Q: What is the target, and where on it is the site?

A: It is a Nudix hydrolase domain-containing protein from the Parcubacteria group. The site spans strands and loops, mixing aromatic side chains and prolines with charged residues. All structures and outcomes here are computational predictions, not experimental measurements.

Q: Here is the target sequence: MIKGYDFIGIAAIPFLHDGKGKYLVGLRTDKCRDEHFTWEPLGGGGVKFGEKIEDAIKREVKEETGSEPFNLEYLGMREPIREHDGKKTHWIAFDYRAEVNPDEVKIMEPDKCAEIRWCTIEEIPTPRHSQFDLFLESYKNKL

And here is the starting minibinder, 63 residues long: MPPTAEEYMAYLRRAGLTDAEVAEFRRIVEVSGIKDDPDLLRENYEQFMKNAGKADLIEPAMQ

In silico complex, binder last:
């Protein structure tokens, strides 16, 4: 059984920031599943069975950036229903802001992330991942 | 023959994307090394068009 395909997947999606008005974005590579060379947040992923959502955030942020997030702030929930290779997917995403120390951040998965950038909301580069556009639209009053 | 990166940049300009947006397309092509991959060039062109609100011009701008 495949999470998000055969049953509803749970995702935790942090938007990492420096506590000073800058947010972390990364450029997807051709090794990603889809939407290659679009900008997105780092540190998102599926919540494992038996794992609390905030622990999934800490695990994924560590895996992708090498950093430890703190001051986690819940923003809300989204329910993306999408299609990949002719198959429907269904996720429930729990979205967060989370602070990191920028000095700890590095590209830990360079085959999937070509570049990182610290930017204000207004400076976020294009093109963006479709789900990142939805995230930004949903939470613009909270970022 | 599929379009080159330079041809896609011309299509982006024709569709009304800004000089800054076209320059970012060029930068991504150069950084990612995709200039010889027609599928990734097309995909990236389409993403720029969609992000600029020009999805309906993707094909017309290539004419």
């Amino acid at each position: 059984m495949i999470k998000g395909y055969d049953f509803i997947g749970i995702a935790a999606i942090p938007f990492l920031h420096d506590g000073k008005g800058k947010y972390l974005v990364g450029l997807r590579t051709d090794k990603c599943r889809d939407e290659h060379f679009t900008w997105e947040p780092l540190g998102g992923g599926g919540v494992k069975f038996g794992e609390k959502i905030e622990d999934a955030i800490k695990r994924e942020v560590k895996e992708e950036t090498g950093s430890e997030p703190f001051n986690l702030e819940y923003l809300g929930m989204r329910e993306p229903i999408r299609e990949h290779d002719g198959k429907k997917t269904h996720w429930i995403a729990f979205d967060y802001r989370a602070e990191v120390n920028p000095d700890e951040v590095k590209i830990m998965e360079p085959d999937k992330c070509a570049e990182i950038r610290w930017c204000t909301i207004e400076e976020i580069p294009t093109p963006r991942h479709s789900q990142f556009d939805l995230f930004l639209e949903s939470y613009k009053n909270k970022l | 023959m599929p379009p080159t990166a330079e041809e896609y940049m011309a299509y982006l300009r024709r569709a009304g994307l800004t000089d800054a947006e076209v320059a970012e397309f060029r930068r991504i092509v150069e950084v990612s090394g995709i200039k010889d991959d027609p599928d990734l060039l097309r995909e990236n062109y389409e993403q720029f068009m969609k992000n600029a609100g020009k999805a309906d011009l993707i094909e017309p701008a290539m004419q």

Each candidate is compared with the baseline, the best design so far. What does F48V+N51S, in the binder's helix 3, do?

A: It ranks higher and becomes the baseline. The starting design has no reliable placement on the target, but this candidate does. Binder V48 rests on target P127, while S51 touches target T126 and hydrogen-bonds with R128 and D133. Smaller side chains may let the helix approach this loop, though neither mutation can be credited alone.

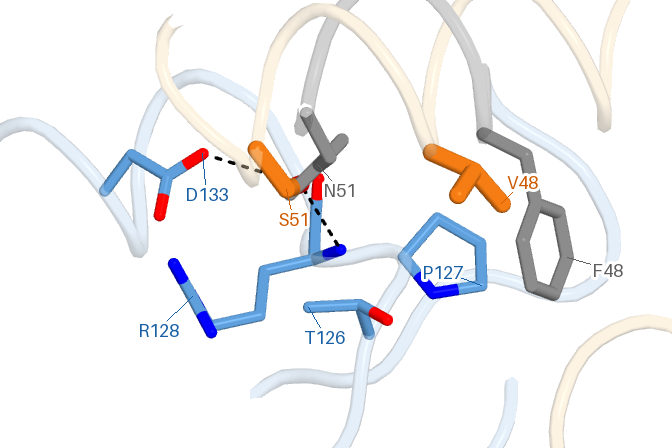
F48V+N51S beside target T126, P127, R128 and D133, with old side chains gray, new ones orange and target residues blue. Here and below, any dashes link polar atoms that lie close in one sampled model; the description keeps to bonds found in a majority of the models.

Q: What about E24K, in helix 2?

A: That ranks far lower. Binder E24 forms a salt bridge with target R117, hydrogen-bonds to W39 and lies against P125. With lysine, the binder has no dependable pose. The likely reason is that reversing the charge turns attraction to the arginine into repulsion.

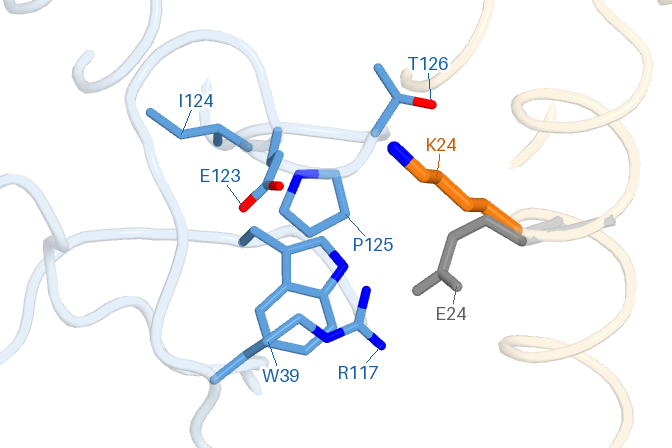
E24K laid onto the earlier design's pose, near target W39, R117 and P125.

Q: And R27H, a turn along the same helix?

A: It ranks far higher and is carried forward. Binder R27 pairs with target E115 but also brings its positive charge near R117. Histidine hydrogen-bonds to E115 and nestles against it, and being mostly neutral, it probably relieves that repulsion. Elsewhere, binder I28 and S51 gain contact with target P127, while S51 gives up its bond to D133.

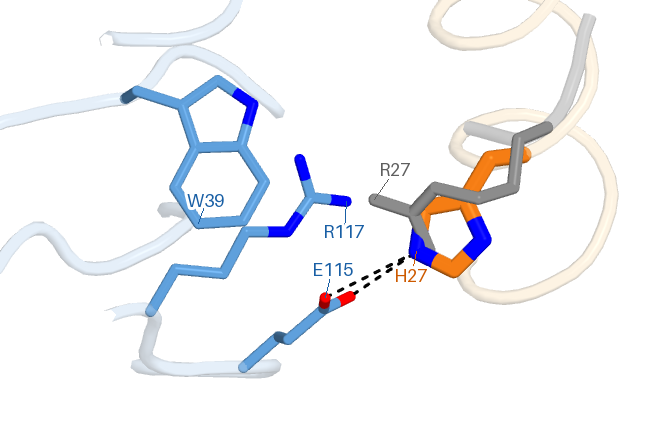
R27H with target W39, E115 and R117.

Q: How does S32R, also in helix 2, fare?

A: It ranks lower. Binder S32 sits against target F37. Arginine keeps that contact, reaches A114 and adds a salt bridge to E115, but binder E24 loses its hydrogen bond to target W39. That loss may outweigh the gains, so a new salt bridge is worth judging alongside what it disturbs.

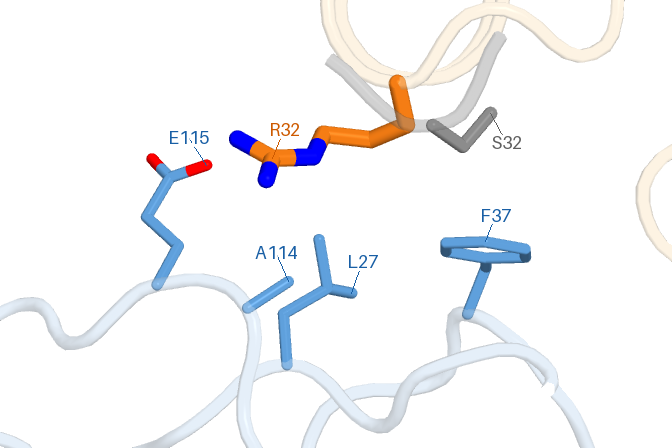
S32R among target L27, F37, A114 and E115.

Q: What happens with I34V+E43L?

A: The pair ranks far lower. In the baseline, binder loop residue I34 leans on target F37, and E43 in helix 3 hydrogen-bonds to the backbone and side chain of target H36. The candidate cannot be placed reliably. Valine shortens a hydrophobic side chain and leucine cannot make those bonds, so either could be responsible.

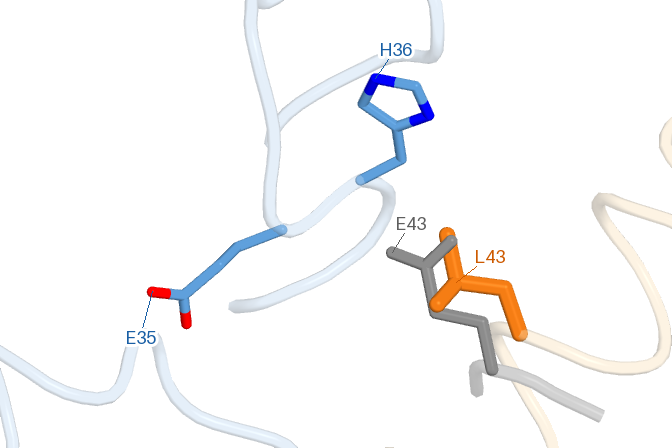
E43L next to target E35 and H36.

Q: And E43T+Q47R, both in helix 3?

A: This also ranks far lower, again without a trustworthy pose. It replaces both the glutamate that bonds to target H36 and the glutamine lying against target T38 and P127. Threonine may be too short, or arginine too bulky, but their effects cannot be separated.

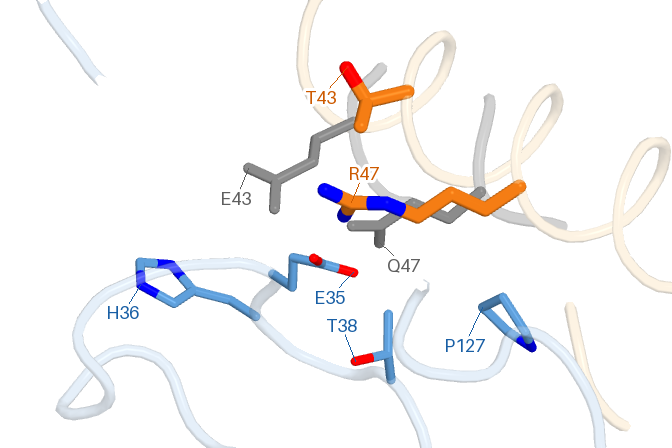
E43T+Q47R with target E35, H36, T38 and P127.

Q: What does E43D do by itself?

A: It ranks lower, so the baseline keeps E43. Where glutamate hydrogen-bonds to target H36, aspartate makes no lasting contact. The charge is the same but the side chain is a carbon shorter, which suggests it cannot reach in this baseline.

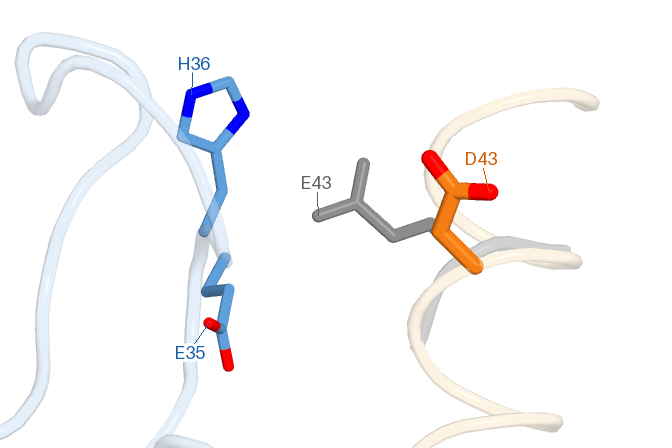
E43D beside target E35 and H36.

Q: How about N44L, at the neighboring position?

A: N44L ranks higher and joins the baseline. Asparagine hydrogen-bonds to the backbone of target F37, whereas leucine presses against that residue. Binder L40 also shifts from target H36 to D30 and F37, while binder E24 and I28 lose touch with target P125 and P127, respectively. Hydrophobic cover for the aromatic ring seems to be worth more than the lost contacts.

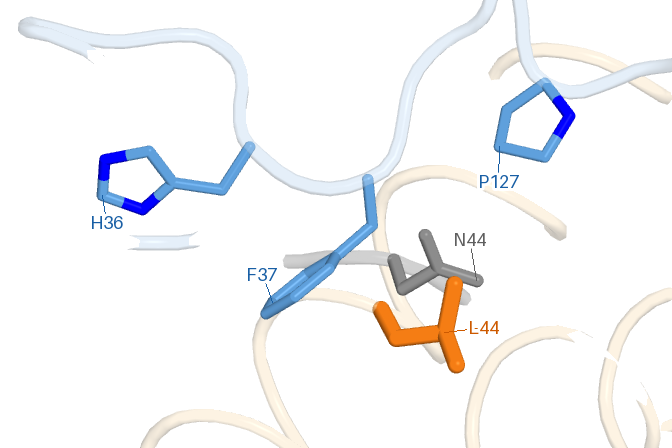
N44L with target H36, F37 and P127.

Q: Where does S32D+E43S land?

A: It ranks lower than the baseline. Binder D32 trades target F37 for L27 and A114, and puts its negative charge near E115. S43 drops the glutamate's contacts with target H36, and binder L44 comes away from F37. Repulsion and lost contacts could both contribute.

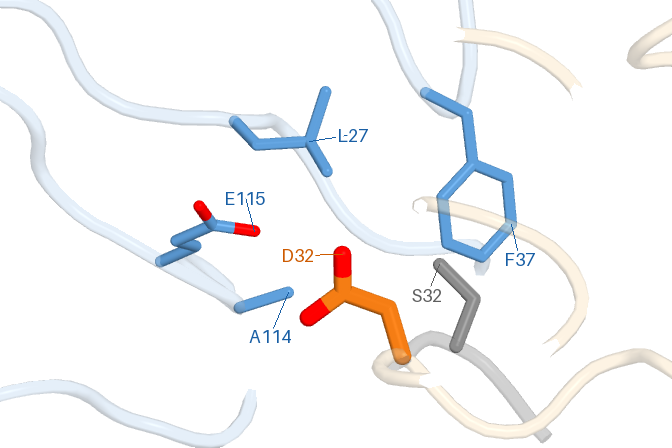
S32D near target L27, F37, A114 and E115.

Q: What about L44I, which swaps leucine for its isomer?

A: It ranks far lower, and the contacts do not explain why. Isoleucine still meets target F37, binder I28 regains target P127, and binder E43 and S51 gain hydrogen bonds to the target backbone. Isoleucine branches closer to its own backbone and may suit this helix less well, but that is conjecture.

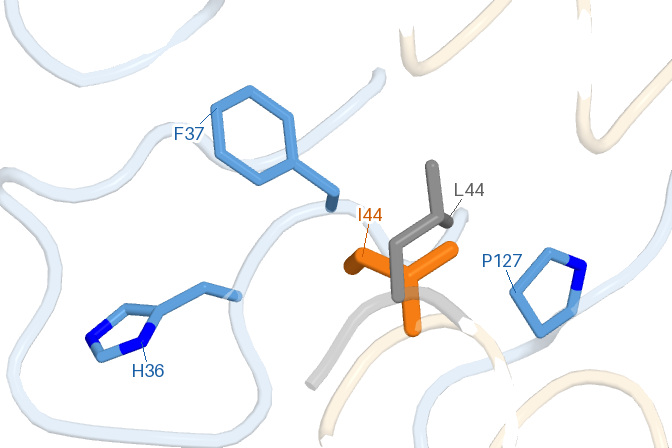
L44I beside target H36, F37 and P127.

Q: What comes of K35A+E43D?

A: This candidate ranks higher, and both mutations stay. Binder position 35, in a loop, has no persistent target contact as either residue. D43 now keeps the hydrogen bond to target H36 and rests against F37. Binder E24 also recovers target P125, and S51 its bond to the R128 backbone. Aspartate ranks lower in the earlier setting, so its fit probably depends on its surroundings, which now include L44 and A35. Neither mutation can claim the gain alone.

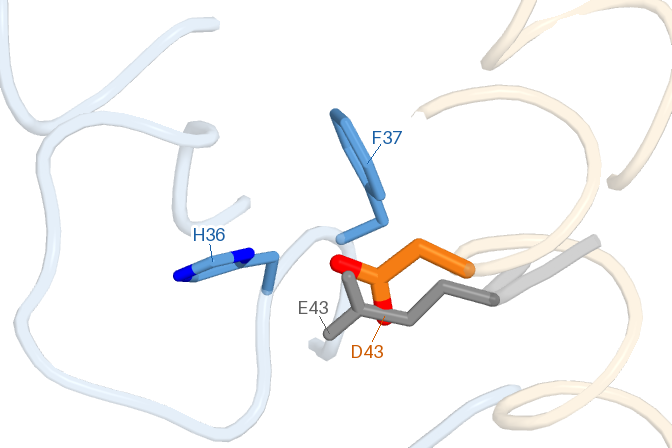
E43D with target H36 and F37.

Q: And D19E, in helix 2?

A: The ranking is essentially unchanged, and D19 stays. Neither acid holds a contact with the target, so the extra length presumably has little to act on.

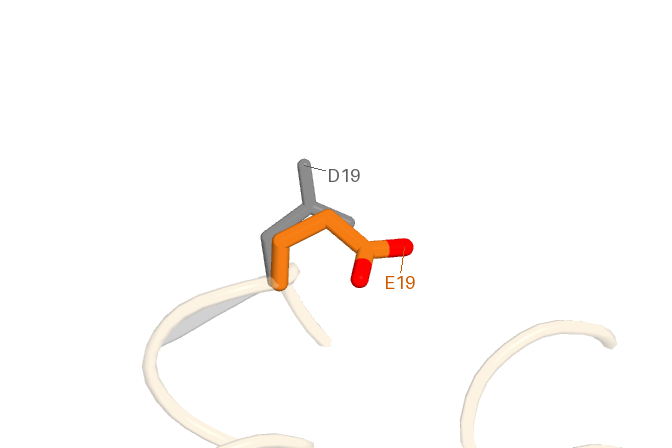
D19E, with no target residue close enough to be drawn.

Q: What does L40A do in helix 3?

A: It ranks about level with the baseline, which keeps L40. Leucine touches target D30 and F37, and alanine retains only F37. Binder D37 ends up near the like-charged target D30, and binder E24 slips off target P125. A large side chain appears dispensable at position 40.

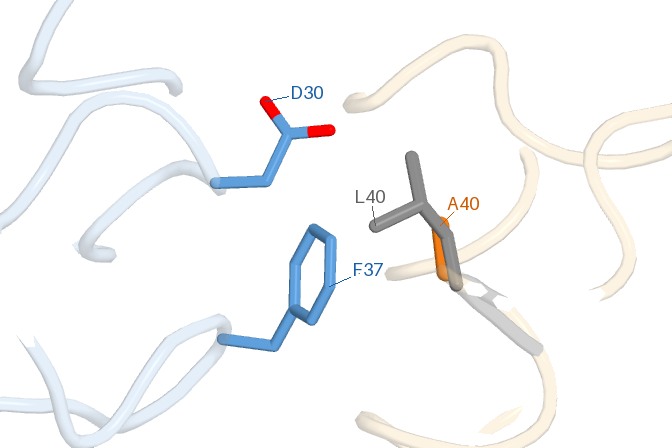
L40A next to target D30 and F37.

Q: How does E24Y+L44Y compare?

A: It ranks far lower, and no reliable pose emerges. Tyrosine at binder position 24 removes the charge that pairs with target R117, and at 44 it puts a bulky ring where leucine fits against target F37. Either change might disrupt the interface.

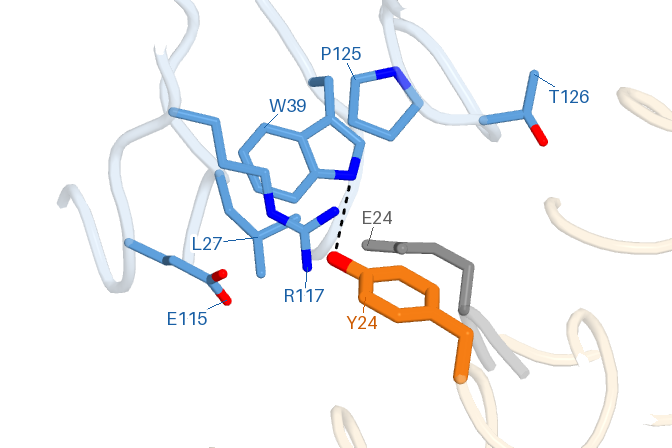
E24Y among target L27, W39, E115, R117 and P125.

Q: What about S32R+L57Q?

A: There is no real change in rank, and neither mutation is kept. Binder R32 retains target F37, adds T29 and A114, and forms its salt bridge with D30 this time. Binder D43 gains contact with target H36, while loop position 57 has no stable contact before or after. E24 keeps its bond to target W39 here, which may be why arginine is tolerated, though the baseline and L57Q also differ from the earlier case.

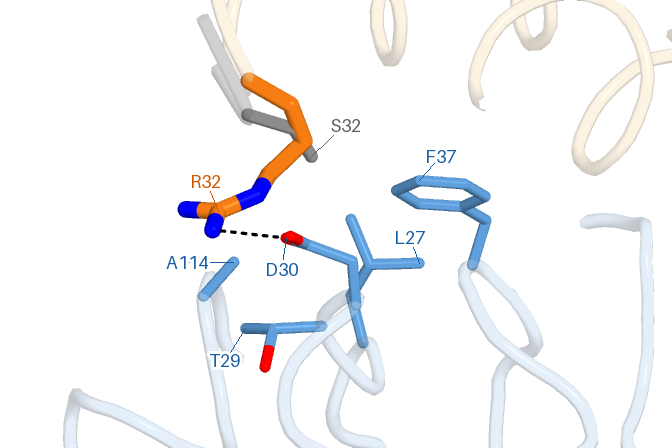
S32R with target T29, D30, F37 and A114.

Q: And Q47W, in helix 3?

A: Tryptophan ranks far lower. It meets the same target residues as glutamine, E35, T38 and P127, but binder D43 loses target H36 and F37, and L44 loses F37 too. The large ring plausibly props the preceding helical turn away from the target.

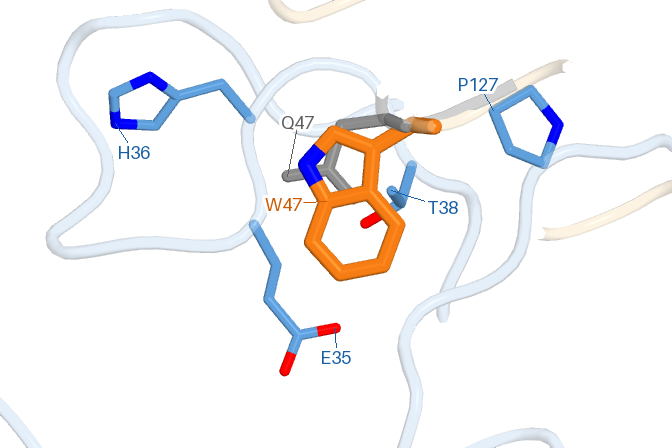
Q47W beside target E35, H36, T38 and P127.

Q: What is the result of S51I?

A: It ranks far lower. Binder S51 sits against target P127 and hydrogen-bonds to the backbone of R128, whereas with isoleucine the binder's placement becomes uncertain. A larger side chain with no hydroxyl probably cannot fit so close to that loop.

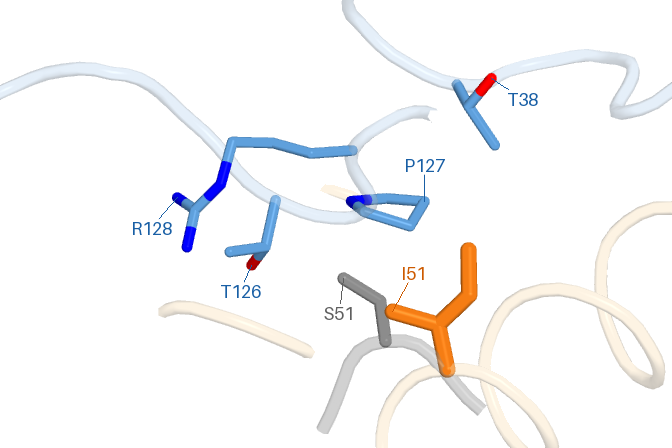
S51I near target T38, T126, P127 and R128.

Q: Which design is best overall?

A: The one carrying R27H+K35A+E43D+N44L+F48V+N51S. It ranks far higher than the start, and its interface is predicted with confidence. Its sequence is: MPPTAEEYMAYLRRAGLTDAEVAEFRHIVEVSGIADDPDLLRDLYEQVMKSAGKADLIEPAMQ

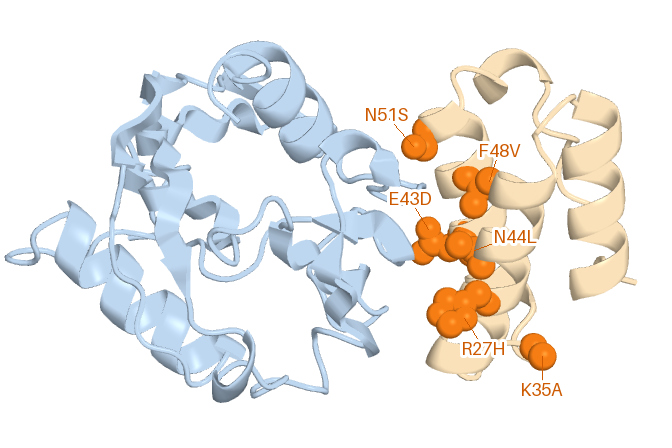
The whole final complex, with the target pale blue, the binder pale orange and side chains that differ from the start as orange spheres.

Q: So what does this target want from a binder?

A: The predictions favor snug packing around target F37 and P127. Binder I28, S32, I34, L40 and L44 gather around F37, with leucine preferred at 44 and alanine tolerated at 40. I28, Q47, V48 and S51 cover P127, where modest side chains appear to fit best.

Around that core, they favor well-matched polar groups: glutamate at 24 for target R117 and W39, histidine at 27 for E115, and serine at 51 for the R128 backbone. Position 43 does best with an acid that reaches target H36, and the length it needs seems to depend on its surroundings.

They argue against positive charge at 24 or 27, near target R117, and against isoleucine at 44 or 51 and tryptophan at 47. Charged residues at 32 bring no predicted gain in any candidate that carries one, even when they add a salt bridge.